Biochemist: The target is a SnoaL-like domain-containing protein from Actinomycetes, and the binder is a nanobody.

Target sequence: MSDQAAIQAVLNDSYQAWEAGDADGMVADYTEDATAVMPGSLRTGRDMIRDNMAQAFEGPLKGSSTWNKQLSFRLVGRDAAIVISESGILFPGETEVPDARKVHATWLFEKRDGRWLIAAYHNSPAQPLE

Starting nanobody: EVQLLESGGGEVQPGGSLRLSCAASGFTLDNYILSWYRQAPGKQREWVSTIINERATSYAESVKGRFTISRDNAKNTLYLQMSSLRAEDTAVYYCAKWDDRYPWLNEEGISWGQGTLVTVKP

Backbone model:
Amino acid sequence: MSDQAAIQAVLNDSYQAWEAGDADGMVADYTEDATAVMPGSLRTGRDMIRDNMAQAFEGPLKGSSTWNKQLSFRLVGRDAAIVISESGILFPGETEVPDARKVHATWLFEKRDGRWLIAAYHNSPAQPLE
Amino acid sequence: EVQLLESGGGEVQPGGSLRLSCAASGFTLDNYILSWYRQAPGKQREWVSTIINERATSYAESVKGRFTISRDNAKNTLYLQMSSLRAEDTAVYYCAKWDDRYPWLNEEGISWGQGTLVTVKP
């Protein structure tokens, strides 16, 4: 399996866990020290990311899924990779993510013991702020 | 200025009904994700319900089937219709507006109302 295919499988497994409301599954392929950064928010460590998502899946993200479109992939040396995606949350009853709620996301991957793991997530709104 | 003003709280007997209102000013509420939360004395604030649009609503398991979230875009008002009320529903109820620019659970982007008290007699 190519590195690109293995990395895409990591992302797909995480997206499937989101759809199932499974916070443990969502972060299963994150590094222990992974970070997630969004406007106004910093989450440090897989445990913090997992706990925040568990609460959200029993709250406003209940029944949601993600929409993701890969924009680019590149290796950084042998043991790191960067994926850029356009992404958004689909809430129950929605058929598409409106442009105003789309982000550009950077996913940083690290290869450890032959296994690709998510080491960092960072996003920014895909449209200019008003 | 964005403002959210809840009303409609009060005392009610078990099994009774109330409709809460959240009047919005400073923005058009039909463009936003809107939620109700509640906070019982001595407890953490908990999520109750969310509306994205008339066909996209969700509810906490503890209120499902008893509460209905809706909105009236012409009146710029969010509603929570509560029925079959129980003592456990006693709380201050808050409406909440999410900032669409930050869709990944950025709680710091939430605008909160001041709350309205619902008391269900024991």

Where is the site?

Structural biologist: It spans helices, strands and loops, mixing aromatic and methionine side chains with charged ones. All structures and outcomes here are computed, with no nanobody made or assayed. Numbering runs sequentially along each chain, without an antibody scheme.

Biochemist: The first trial puts aspartate in place of Ile33, in CDR1. What happens?

Structural biologist: Predicted affinity falls sharply. Ile33 rests against the target's Phe91 and Arg101, whereas the aspartate variant cannot be placed reliably on the target. A charge probably makes a poor substitute for a nonpolar contact with Phe91. The starting nanobody remains our working design.

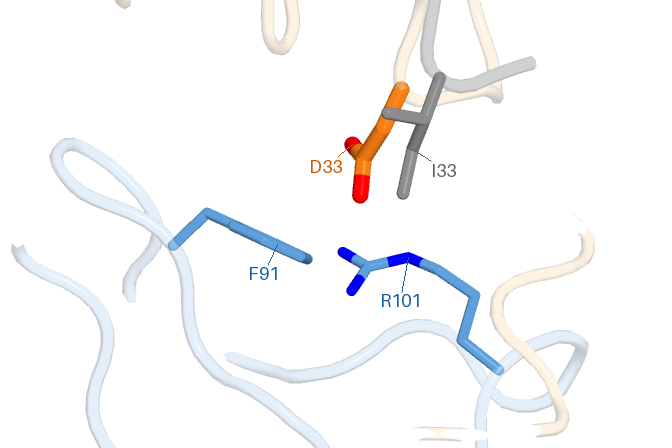
Aspartate (orange) in place of Ile33 (gray), with target residues Phe91 and Arg101 in blue. Throughout, dashed lines are the polar contacts of just the one model drawn; the discussion ignores those that don't recur across predictions.

Biochemist: What about alanine in place of Pro103, in CDR3?

Structural biologist: That is predicted to be beneficial, and it joins the working design. Both residues touch the target's Val103, but with alanine, the binder's Trp104 also reaches target Ala36, and its Asn106 meets target Arg43. Removing proline's backbone constraint may let the loop settle more closely.

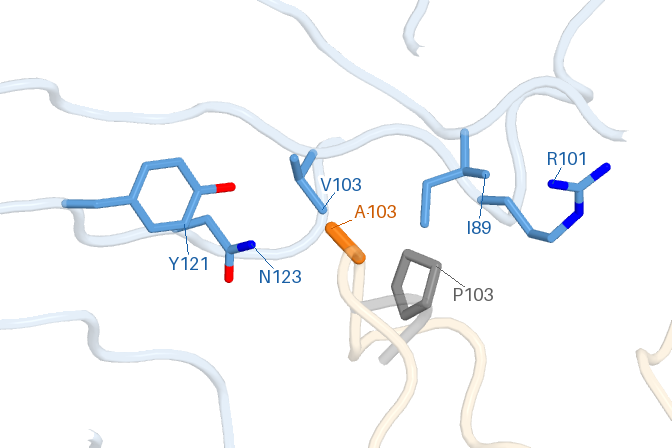
Alanine in place of Pro103, with target Ile89, Val103 and Tyr121.

Biochemist: And arginine in place of both Trp104 and Leu105, further along that loop?

Structural biologist: The pair scores below the working design and is dropped. Trp104 lies among the target's Trp18, Met26, Ala36, Met38, Met53 and Tyr121, while Leu105 touches target Leu61 and Phe91. Arg104 instead hydrogen-bonds to the backbone of target Pro39, and Arg105 takes over much of the tryptophan's pocket. That hydrophobic setting probably suits a charge poorly, though the two effects cannot be separated.

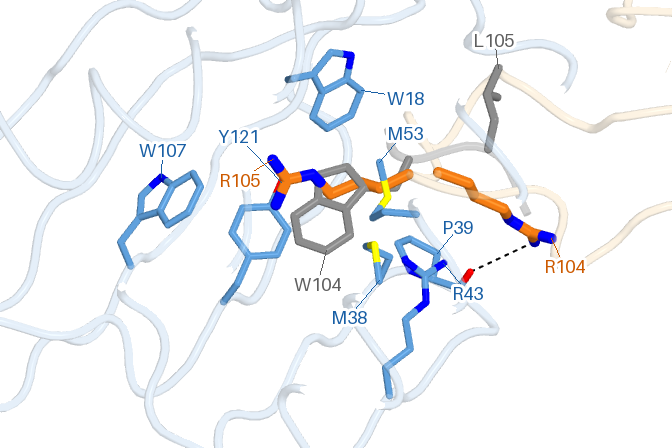
Arginines in place of Trp104 and Leu105, with target Trp18, Met38, Pro39 and Tyr121.

Biochemist: How does glycine in place of Trp104 fare?

Structural biologist: Predicted affinity is lower, so tryptophan stays. Glycine has no side chain to offer the pocket and makes no consistent contact with the target. An unfavorable pairing of binder Lys64 with target Lys62 also disappears, but apparently that cannot make up for the lost hydrophobic packing.

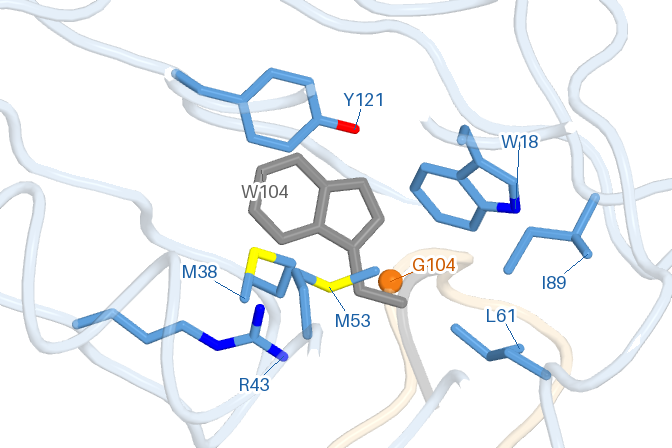
Glycine in place of Trp104, with target Trp18, Met38, Met53 and Tyr121.

Biochemist: What does histidine in place of Tyr102, also in CDR3, do?

Structural biologist: It is predicted to be neutral, and the working design keeps tyrosine. Tyrosine lies against the target's Pro39, while histidine touches the target's Val103. One ring contact seems to be exchanged for another of similar worth.

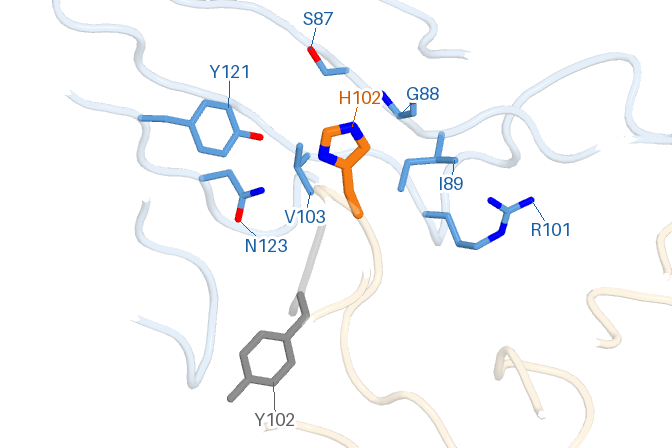
Histidine in place of Tyr102, with the earlier binder overlaid on the new pose and target Ile89, Val103 and Asn123 shown.

Biochemist: Suppose we have phenylalanine in place of Trp104?

Structural biologist: By the model, that variant is less likely to bind, and it is set aside. The smaller ring keeps most of the pocket contacts but misses the target's Trp18. The binder's Leu105 also loses target Phe91, and its Asn106 loses target Arg43. I infer that tryptophan's size matters as well as its aromatic character.

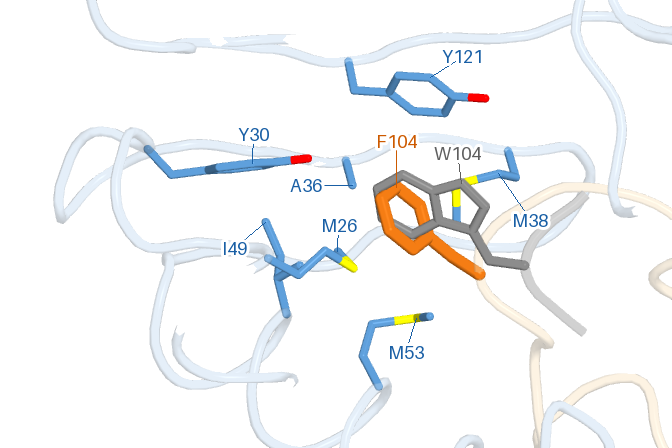
Phenylalanine in place of Trp104, with target Met26, Ala36, Met38, Met53 and Tyr121.

Biochemist: What comes of valine in place of the binder's Arg101, in CDR3?

Structural biologist: Predicted affinity rises, and valine is carried forward. The arginine only grazes the target's Val103, Pro125 and Leu129. Valine sits against the target's own Arg101, and the binder's framework Trp47 gains contact with target Lys62. A compact, uncharged side chain plausibly suits the target's arginine better than another positive charge does.

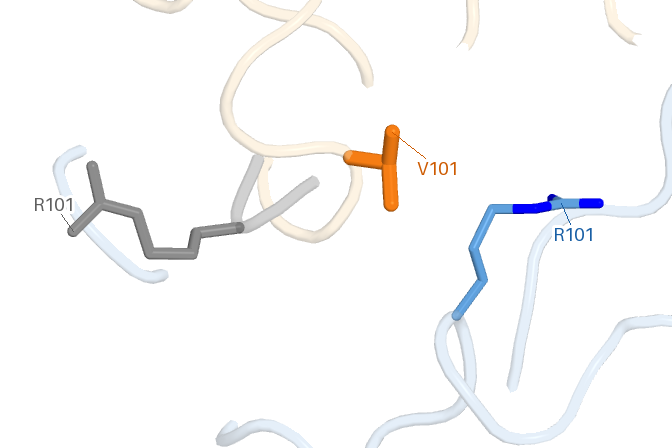
Valine in place of binder Arg101, with the earlier binder overlaid on the new pose and target Arg101 shown.

Biochemist: And phenylalanine in place of Tyr102?

Structural biologist: It scores about level with the working design, so tyrosine remains. By now Tyr102 touches the target's Pro39, Arg101, Val103 and Pro125. It also hydrogen-bonds to the backbone of target Ala100 and, through its own backbone, to target Asn123. Phenylalanine keeps only Pro39, Val103 and Pro125, suggesting that ring packing matters more than those bonds. Other shifts may compensate: binder Trp98 gains target Phe91, while Trp104 trades target Met26, Ala36 and Arg43 for Ala56 and Leu61.

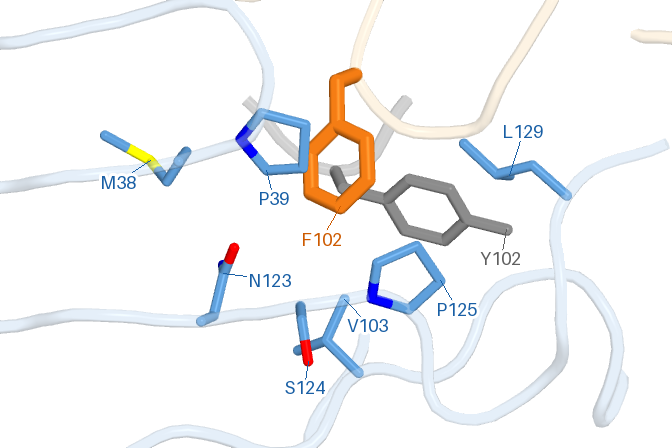
Phenylalanine in place of Tyr102, with target Pro39, Val103, Asn123 and Pro125.

Biochemist: The next trial combines arginine in place of Asn53, in CDR2, with glutamine in place of Trp104. What is the result?

Structural biologist: Predicted affinity is far lower, and neither mutation is kept. Asn53 merely brushes the target's Glu94, while Trp104 fills the hydrophobic pocket. The variant has no dependable docked arrangement, so its contacts are unknown. Losing tryptophan is a likely cause, but the new arginine may contribute.

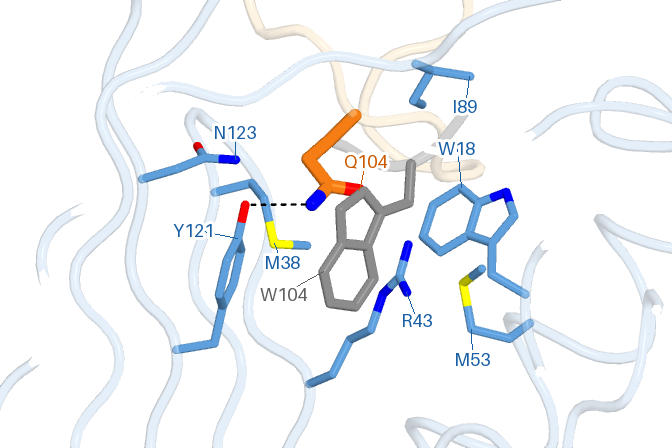
Glutamine in place of Trp104, with target Trp18, Met38, Met53 and Tyr121.

Biochemist: How about glutamate in place of Tyr102?

Structural biologist: That is predicted to be deleterious and is left behind. Glutamate touches the target's Met38 and hydrogen-bonds to its Asn123, but gives up all the ring's packing. The binder's Trp104 also slips from target Met26, Ala36 and Met38 toward Ala56 and Pro60, so the cost may extend into the pocket.

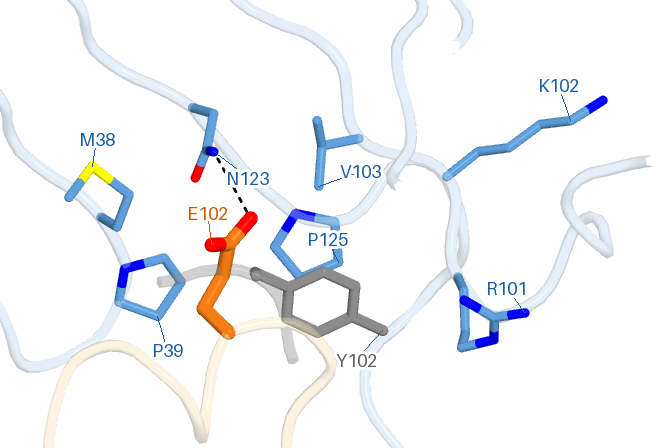
Glutamate in place of Tyr102, with target Met38, Pro39, Val103 and Asn123.

Biochemist: And methionine in place of Tyr102?

Structural biologist: Predicted affinity falls, and the working design is unchanged. Methionine contacts only the target's Met38, and Trp104 again loses target Met26, Ala36 and Met38. Being nonpolar is apparently insufficient. Since histidine and phenylalanine are tolerated while glutamate and methionine are not, this position seems to favor a flat ring.

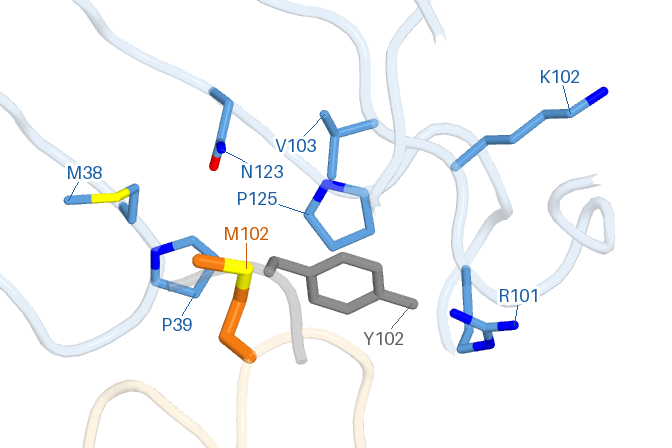
Methionine in place of Tyr102, with target Met38, Pro39, Val103 and Pro125.

Biochemist: What happens with isoleucine in place of Asp100, in CDR3, together with glycine in place of Trp104?

Structural biologist: The combination scores far below the working design and is discarded. Asp100 hardly meets the target's Pro39, and isoleucine finds the target's Arg101. Glycine, however, only skims target Arg43, Met53 and Leu61. The nanobody shifts, with Tyr102 losing target Ala100 and Arg101, and Leu105 losing target Phe91. Glycine alone lowers predicted affinity in an earlier design, so it probably explains part of this, but isoleucine's share is unknown.

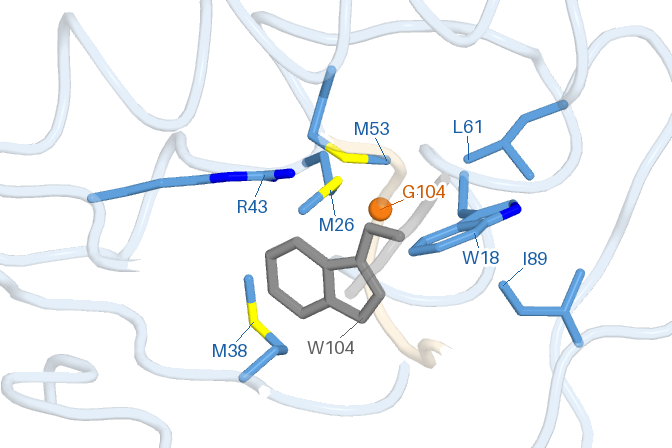
Glycine in place of Trp104, with target Trp18, Arg43, Met53 and Leu61.

Biochemist: What about serine in place of the binder's Ala56, in CDR2?

Structural biologist: Predicted affinity is higher, and serine enters the working design. Alanine makes only glancing contact with the target loop of Pro92, Gly93 and Glu94. Serine hydrogen-bonds to the backbone of Pro92, so its hydroxyl probably turns a loose approach into a specific interaction with little added bulk.

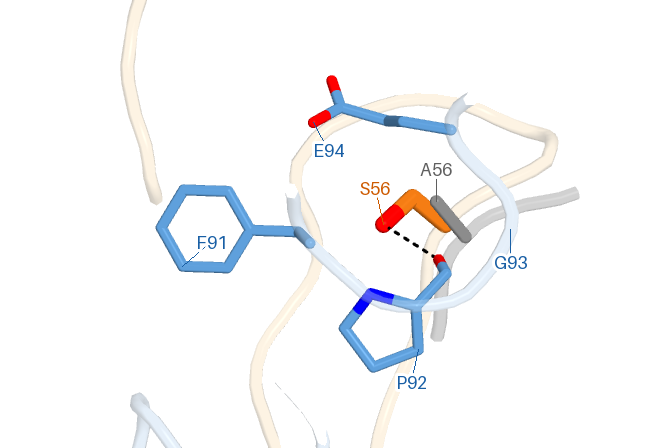
Serine in place of binder Ala56, with target Phe91, Pro92, Gly93 and Glu94.

Biochemist: And in CDR3, phenylalanine in place of Leu105 with glutamine in place of Asn106?

Structural biologist: By the model, this variant is more likely to bind, and both mutations are kept. Phenylalanine retains leucine's contacts with the target's Pro60, Leu61 and Phe91 and adds Ile89. Asparagine only brushes target Gly40, Ser41 and Arg43, whereas the longer glutamine lies against Arg43 and hydrogen-bonds to it. Extra reach may help at both positions, but neither can be credited alone.

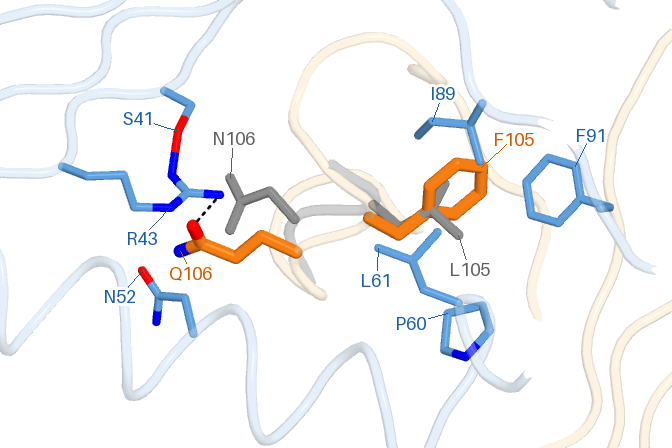
Phenylalanine in place of Leu105 and glutamine in place of Asn106, with target Arg43, Pro60, Leu61, Ile89 and Phe91.

Biochemist: How does lysine in place of Asp100 do, alongside glycine in place of Ala103?

Structural biologist: Predicted affinity falls steeply, so neither is adopted. Aspartate's faint contact with target Pro39 gives way to a lysine with no stable partner. Ala103 now touches the target's Met38 and makes a backbone hydrogen bond to its Arg43, while glycine only grazes target Trp18, Ile89, Val103 and Asn123. Despite some new contacts further along the loop, the binder's Val101 and Tyr102 both lose target Arg101. Added flexibility, the reversed charge or both could be responsible.

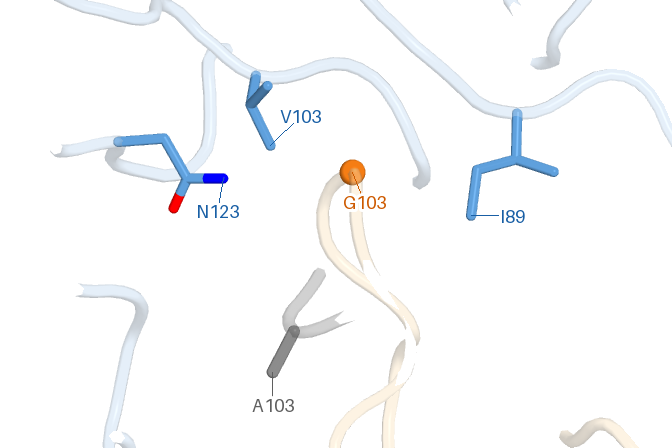
Glycine in place of Ala103, with the earlier binder overlaid on the new pose and target Ile89, Val103 and Asn123 shown.

Biochemist: Which design is best overall?

Structural biologist: The one with serine in place of Ala56, valine in place of Arg101, alanine in place of Pro103, phenylalanine in place of Leu105 and glutamine in place of Asn106. Its predicted affinity is far higher than the starting nanobody's, and its interface is modelled with confidence.

Final sequence: EVQLLESGGGEVQPGGSLRLSCAASGFTLDNYILSWYRQAPGKQREWVSTIINERSTSYAESVKGRFTISRDNAKNTLYLQMSSLRAEDTAVYYCAKWDDVYAWFQEEGISWGQGTLVTVKP

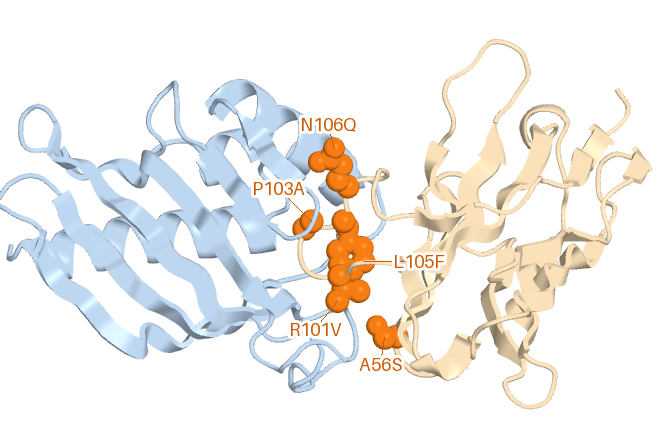
The whole final complex, with the target pale blue, the binder pale orange and side chains that differ from the start as orange spheres.

Biochemist: So what does this target want from a binder?

Structural biologist: The predictions favor an interface built on CDR3. They prefer tryptophan at 104, filling the pocket formed by the target's Trp18, Met26, Met38, Met53 and Tyr121, and an aromatic ring at 102 against target Pro39, Val103 and Pro125. Compact residues suit the neighboring positions, valine at 101 and alanine at 103. Phenylalanine at 105 and glutamine at 106 are favored as a pair, reaching the target's Ile89 and Arg43. Outside CDR3, the predictions favor nonpolar Ile33 against target Phe91 and a small hydrogen-bond donor at 56.

They argue against aspartate at 33, flexible chains in place of the ring at 102, and anything smaller or more polar at 104. Lysine at 100 with glycine at 103 is also disfavored as a combination.